Reshaping a nanobody against a YafO family toxin

The starting design is a nanobody modelled on the YafO family toxin of a type II toxin-antitoxin system from Shewanella algae. All structures here are computed, and the binding outcomes are predictions drawn from them, not measurements.

Target: MAQATVTYEPGLEAHFEQHGFDLKQLTQDLVIYFSSNKQQRPPYLGKDAPFFRPDNVSEHEVHHIHMFVQGITDPQNWSGAYNPNKRTSDSYLVYTYGYFEESSYRVLGFVEKDAHQKCRTNQDGYRLVRDFMYAADKFRKSC

Starting nanobody: DVQLVESGGGLVQPGGSLRLSCAASESVLYIYTMAWYRQGPGEQRELVAVITSGGDTTYADSVKGRFTISRDNAKNMVYLLMSNLRPEDTAVYYCNRGAYRPWGQGTQVTVSS

Numbering runs sequentially along each chain, without an antibody scheme. The binder's CDR3 lies across target G20 to D22 and reaches F68 and Q70, while CDR1 and CDR2 cover P43 and parts of the stretch from P75 to Y82. The framework joins in, with binder Y37, R45 and W103 hydrogen bonding to target D29, Q25 and D22, respectively.

Design 1. T33Y, A99G and Y100R go in together. Binder T33 hydrogen bonds to target S79, A99 pairs backbones with target D22, and Y100 rests against target G20, F21, F68 and Q70. Predicted binding is far weaker. No reliable pose emerges, so the loss cannot be traced to any one swap.

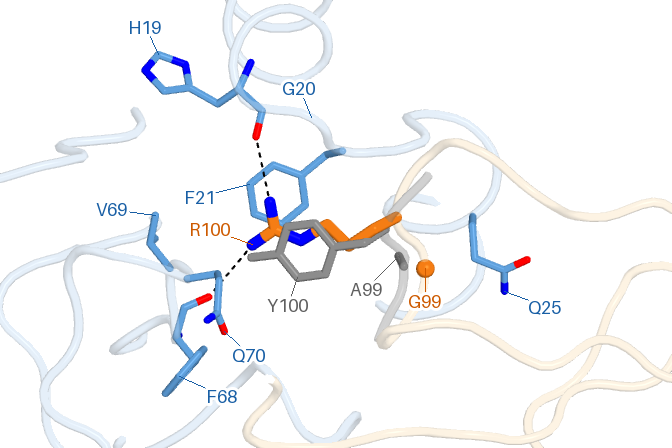
Y100R and A99G near target F21, Q25, F68 and Q70, with old side chains gray, new ones orange and target residues blue. The close-ups each come from a single predicted structure, whose polar contacts are dashed; the text goes by what most predictions agree on, which may be fewer bonds.

Design 2. I31V shortens a CDR1 residue touching target P75 and Q76, and S53Q lengthens a CDR2 serine bonded to the target's S79 backbone. The pair ranks worse than the start. The valine keeps its neighbours and adds a backbone bond to S79, while the glutamine bonds to target G80 instead. These contacts do not explain the decline.

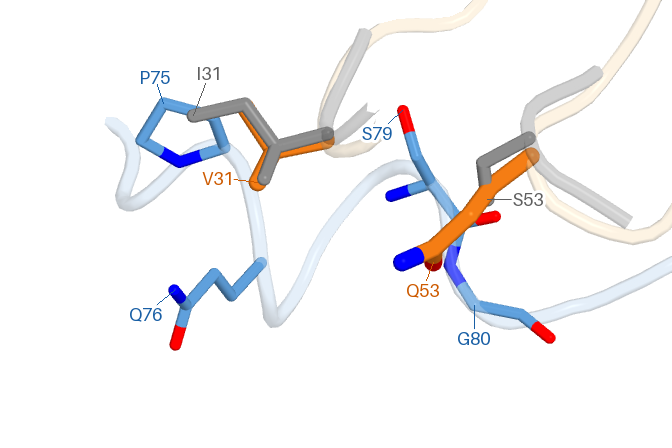
I31V and S53Q beside target P75, Q76, S79 and G80.

Design 3. The swaps are V50D, D56Y and Y100L, at residues touching target P43, Y82 and the F21/F68/Q70 patch, respectively. The modelled interface improves, and all three are carried forward. Binder D50 still meets P43, Y56 spans target Y82 and P84, and L100 keeps F21 and Q70 but loses the old hydrogen bonds. The added aromatic surface at 56 may help, though the credit cannot be divided.

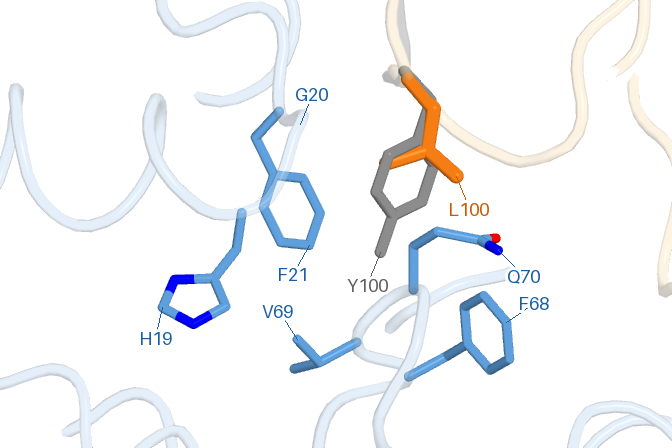
Y100L among target G20, F21, F68 and Q70.

Design 4. T52Y enlarges a CDR2 threonine that only grazes target S79 and A81. It ranks worse than design 3, the best design so far. The tyrosine reaches target S79 and R87, but its bulk may be awkward so close to this loop.

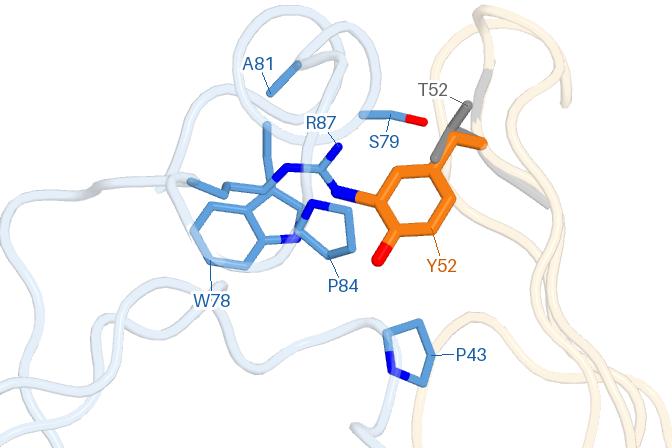
T52Y near target S79, A81 and R87.

Design 5. I31P and A99P replace binder residues lying against target P75 and Q76, and against D22, Q25 and Y44, respectively. The modelled interface deteriorates sharply, leaving no trustworthy pose. Proline has no amide hydrogen and restricts the backbone, so it could upset the pairing with D22, although either swap might be responsible.

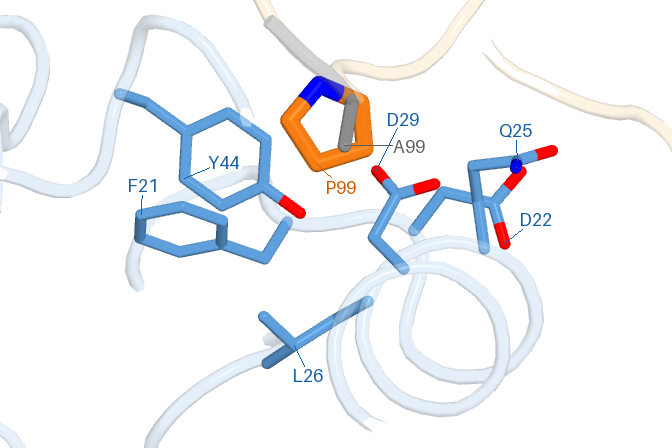
A99P near target D22, Q25 and Y44.

Design 6. S53K replaces the binder serine, which now hydrogen bonds to both backbone and side chain of target S79. Predicted binding is essentially unchanged, and the serine stays. Lysine keeps a bond through its own backbone and lies along target S79 and G80. Elsewhere binder R101 trades hydrogen bonds for a salt bridge to target D22, so gains and losses may cancel.

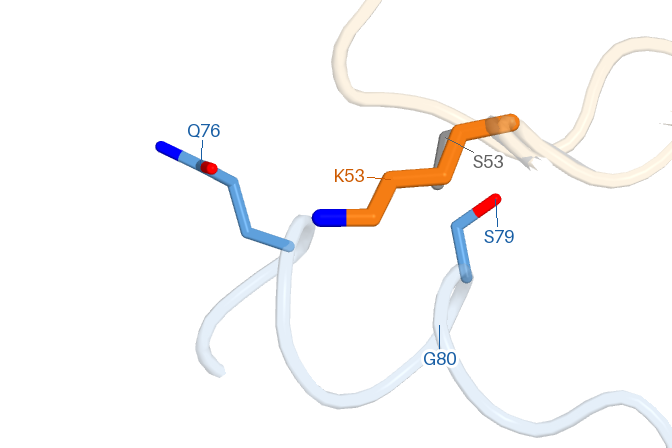
S53K beside target Q76, S79 and G80.

Design 7. S53D puts an acid at that same contact with target S79. Predicted binding is weaker. Aspartate still bonds to S79, but binder T33 loses its bonds there and I31 leaves target Q76. Since lysine was tolerated, the trouble may be a short carboxylate near the target's backbone carbonyls.

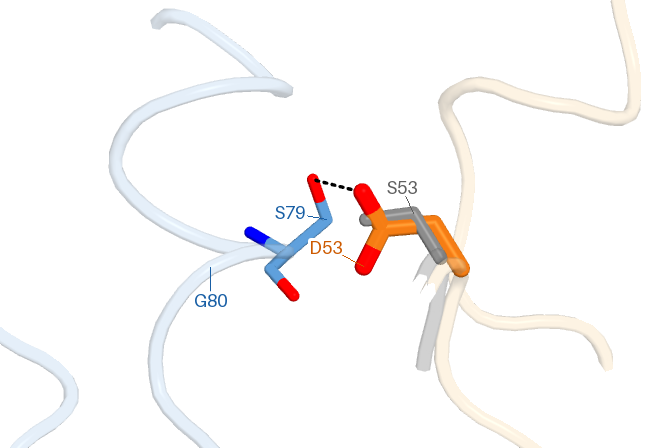
S53D next to target S79 and G80.

Design 8. T33E replaces the CDR1 threonine that touches target P43 and bonds to S79. The design ranks far worse. Glutamate forms a salt bridge with target R87, but the threonine's S79 bonds disappear. A charge beside P43 probably costs more in lost hydration than the bridge repays.

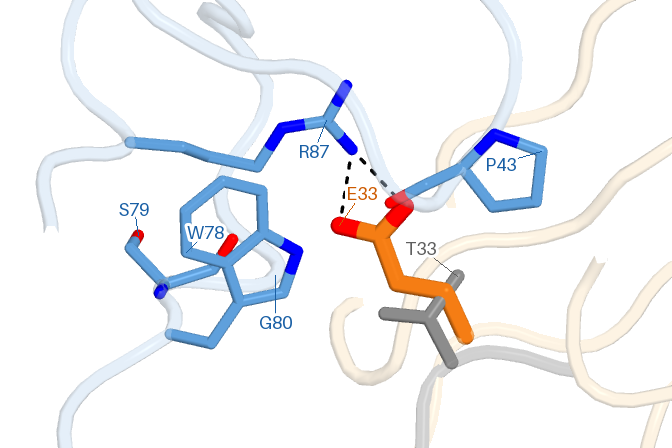
T33E near target P43, S79 and R87.

Design 9. Y32K removes a binder ring from target F68 and P75, while L100V shortens the leucine against target F21 and Q70. Predicted binding is much weaker, and the model cannot place the nanobody with confidence. Both swaps plausibly reduce nonpolar cover, but their effects cannot be separated.

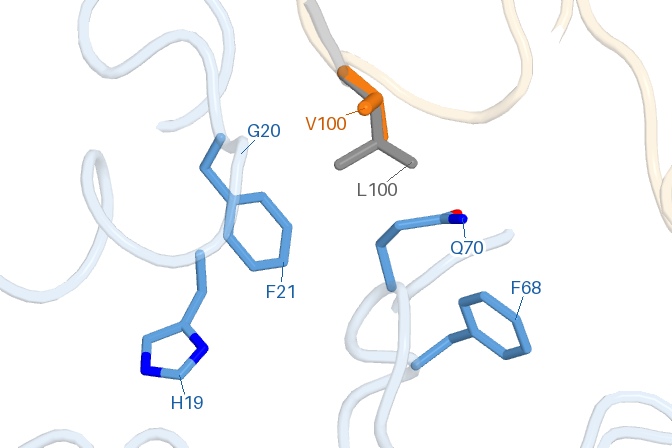
L100V near target F21, F68 and Q70.

Design 10. T33V, G98T and L100F come together. Binder T33 bonds to target S79, G98 brushes target F21, P43 and Y44, and L100 meets target F21 and Q70. The modelled interface deteriorates. Valine touches P43 and S79 without hydrogen bonds, T98 meets P43 and Y44, and F100 adds target F68 and V69. Broader CDR3 contact does not compensate here, and the culprit is unclear.

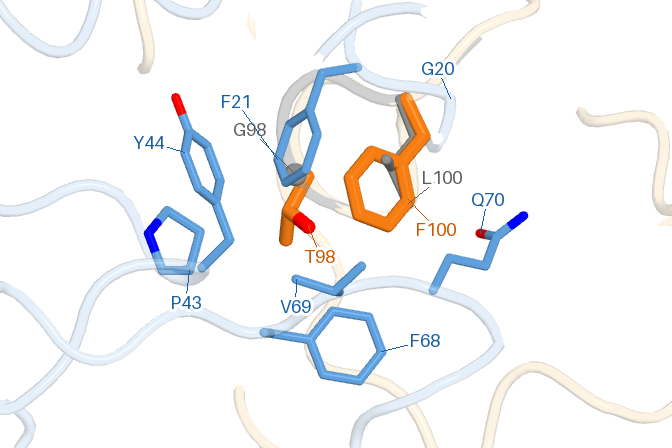
L100F and G98T among target F21, P43, Y44, F68 and Q70.

Design 11. T33I alone replaces the threonine between target P43 and S79. Predicted binding is stronger, making this the best design so far. Isoleucine reaches a pocket formed by target P43, Y44, F68 and W78. Burying a nonpolar side chain among those rings seems to outweigh both the lost S79 bonds and binder I31's departure from target P75 and Q76.

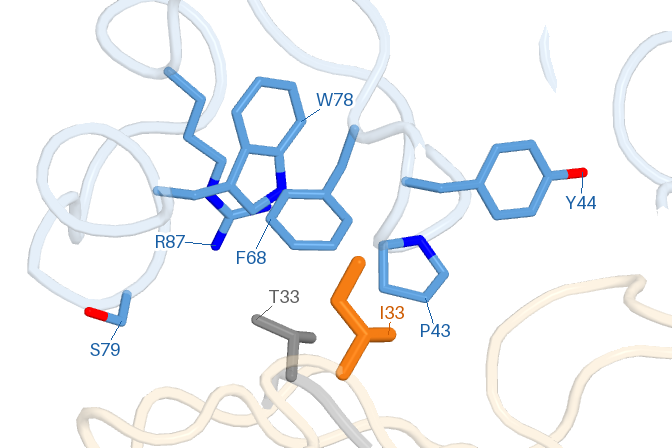
T33I among target P43, Y44, F68 and W78.

Design 12. I33P changes the binder residue occupying that pocket. It ranks far worse. Proline retains target P43 and F68 but misses Y44 and W78, and binder Y32 comes off target P75. It is probably too short for the pocket and may also distort CDR1.

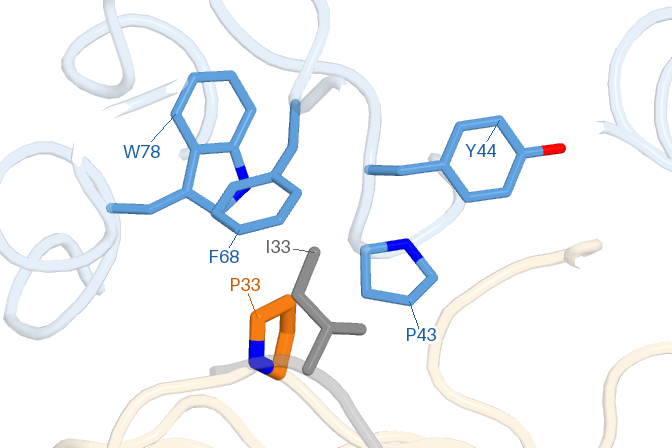
I33P beside target P43, Y44, F68 and W78.

Design 13. L100I and R101Y alter neighbours in CDR3, where the leucine touches target G20 and F21, and the arginine bonds to the G20 backbone and rests on D22. The modelled interface deteriorates badly. Tyrosine preserves the backbone bond, but I100 keeps only F21, and binder I33 loses target Y44 and F68. The disturbance may therefore spread to the pocket.

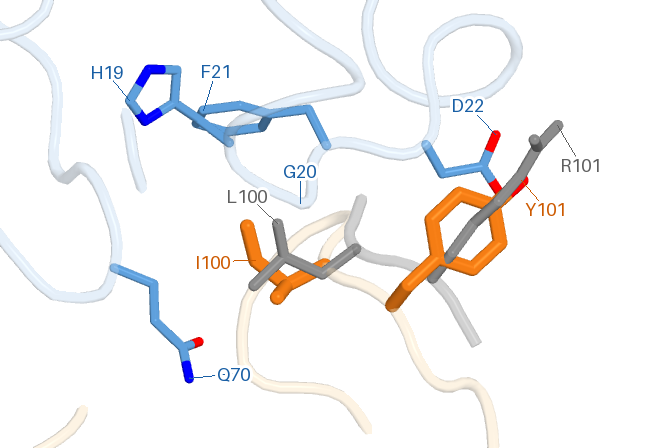
R101Y and L100I near target G20, F21 and D22.

Design 14. I33V trims the binder's pocket residue, and Y56D removes the ring lying along target G80, A81 and Y82. Predicted binding is far weaker. Valine touches only target P43, and aspartate holds only Y82, now with a hydrogen bond. Both shed nonpolar contact, so either could account for the loss.

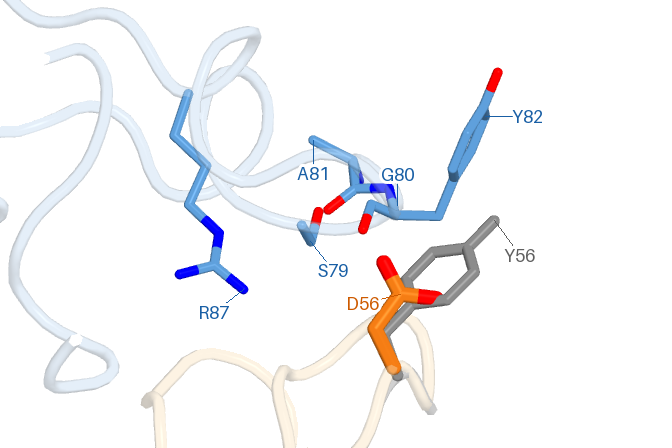
Y56D near target G80, A81 and Y82.

Design 15. Y32T replaces the binder ring against target F68 and P75, and Y59G removes one that skims target Q40. The result ranks better than design 11, and both swaps are kept. Threonine retains F68 and P75 and adds target W78 and S79. G59 makes no lasting contact, but binder D61 now reaches Q40. Less bulk at either site may let the surfaces settle closer.

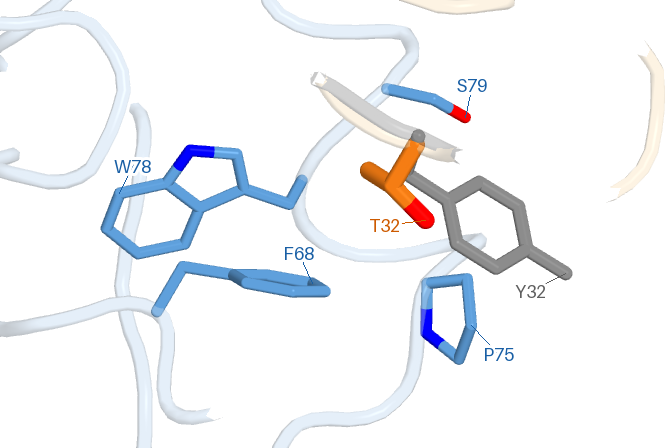
Y32T against target F68, P75, W78 and S79.

Design 16. I33E, R97I and A99L change the binder's pocket residue, an arginine glancing off target Q70, and the alanine against target D22, Q25 and Y44. This ranks far worse, with no dependable pose. Glutamate at 33 already fared badly alone, so little can be concluded about the other swaps.

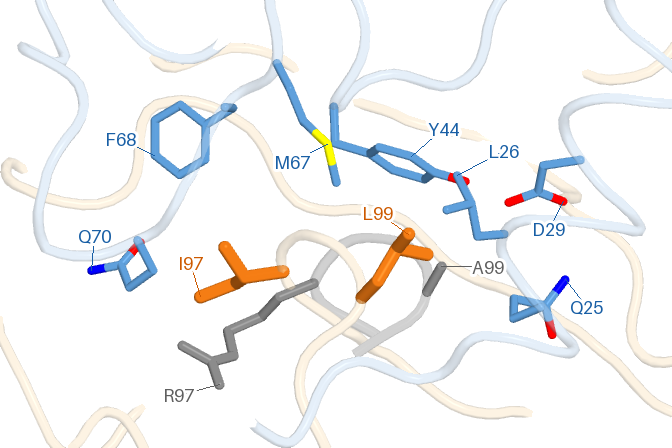
A99L and R97I near target Q25, Y44, F68 and Q70.

Design 17. S53I removes the serine bonded to target S79, and R101H replaces the arginine that bonds to target G20 and now forms a salt bridge with D22. The modelled interface deteriorates severely, and the pose shifts. Binder I53 lands on target F68 and P75, while H101 has no stable partner. Losing polar anchors in both loops may let the nanobody slide.

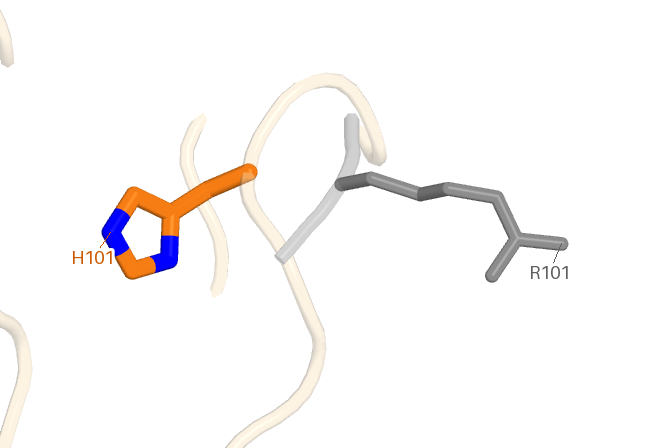
R101H with the old binder laid onto the new pose, where no target residue is close enough to draw.

Design 18. A35Q, T52N and R101P replace binder residues that, respectively, graze target P43, bond to the S79 backbone, and hold G20 and D22. Predicted binding is far weaker, and no credible pose is found. Proline cannot make the arginine's salt bridge, though the other swaps may contribute too.

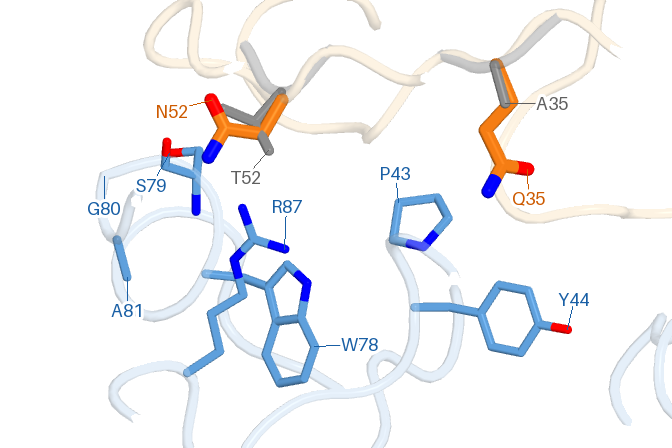
T52N and A35Q near target P43, S79 and A81, with the variant laid onto the earlier design's pose.

The best overall is design 15, carrying Y32T, T33I, V50D, D56Y, Y59G and Y100L. It ranks far better than the start, and its interface is predicted with confidence.

Final nanobody: DVQLVESGGGLVQPGGSLRLSCAASESVLYITIMAWYRQGPGEQRELVADITSGGYTTGADSVKGRFTISRDNAKNMVYLLMSNLRPEDTAVYYCNRGALRPWGQGTQVTVSS

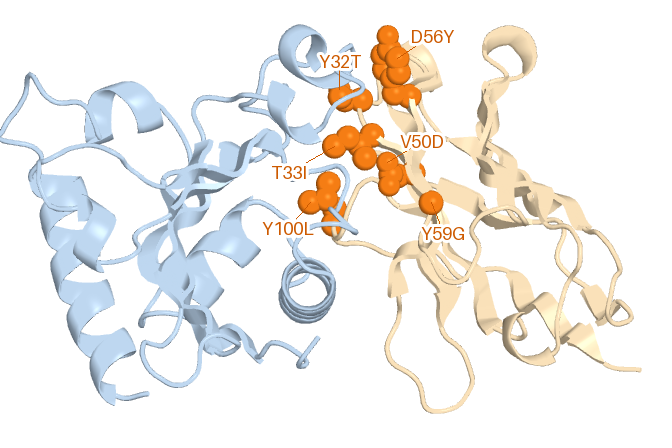
The final complex, with the target pale blue, the binder pale orange and side chains that differ from the start as orange spheres.

The predictions most clearly favor isoleucine at binder position 33, filling the target pocket of P43, Y44, F68 and W78. Around it they favor small polar residues at binder 52 and 53 bonding to target S79. They also support threonine at 32, tyrosine at 56 against target Y82 and leucine at 100 against target F21, although these arrived with other swaps, as did D50 and G59.

The favored design keeps binder A99 and R101 paired with the backbone of target D22 and G20, with R101 also forming a salt bridge to D22. Framework Y37, R45 and W103 hold target D29, Q25 and D22, but were never varied. The predictions discourage glutamate or proline at binder 33, tyrosine at 52 and aspartate at 53. Every combination replacing A99 or R101 also ranks far worse, so both are best left in place.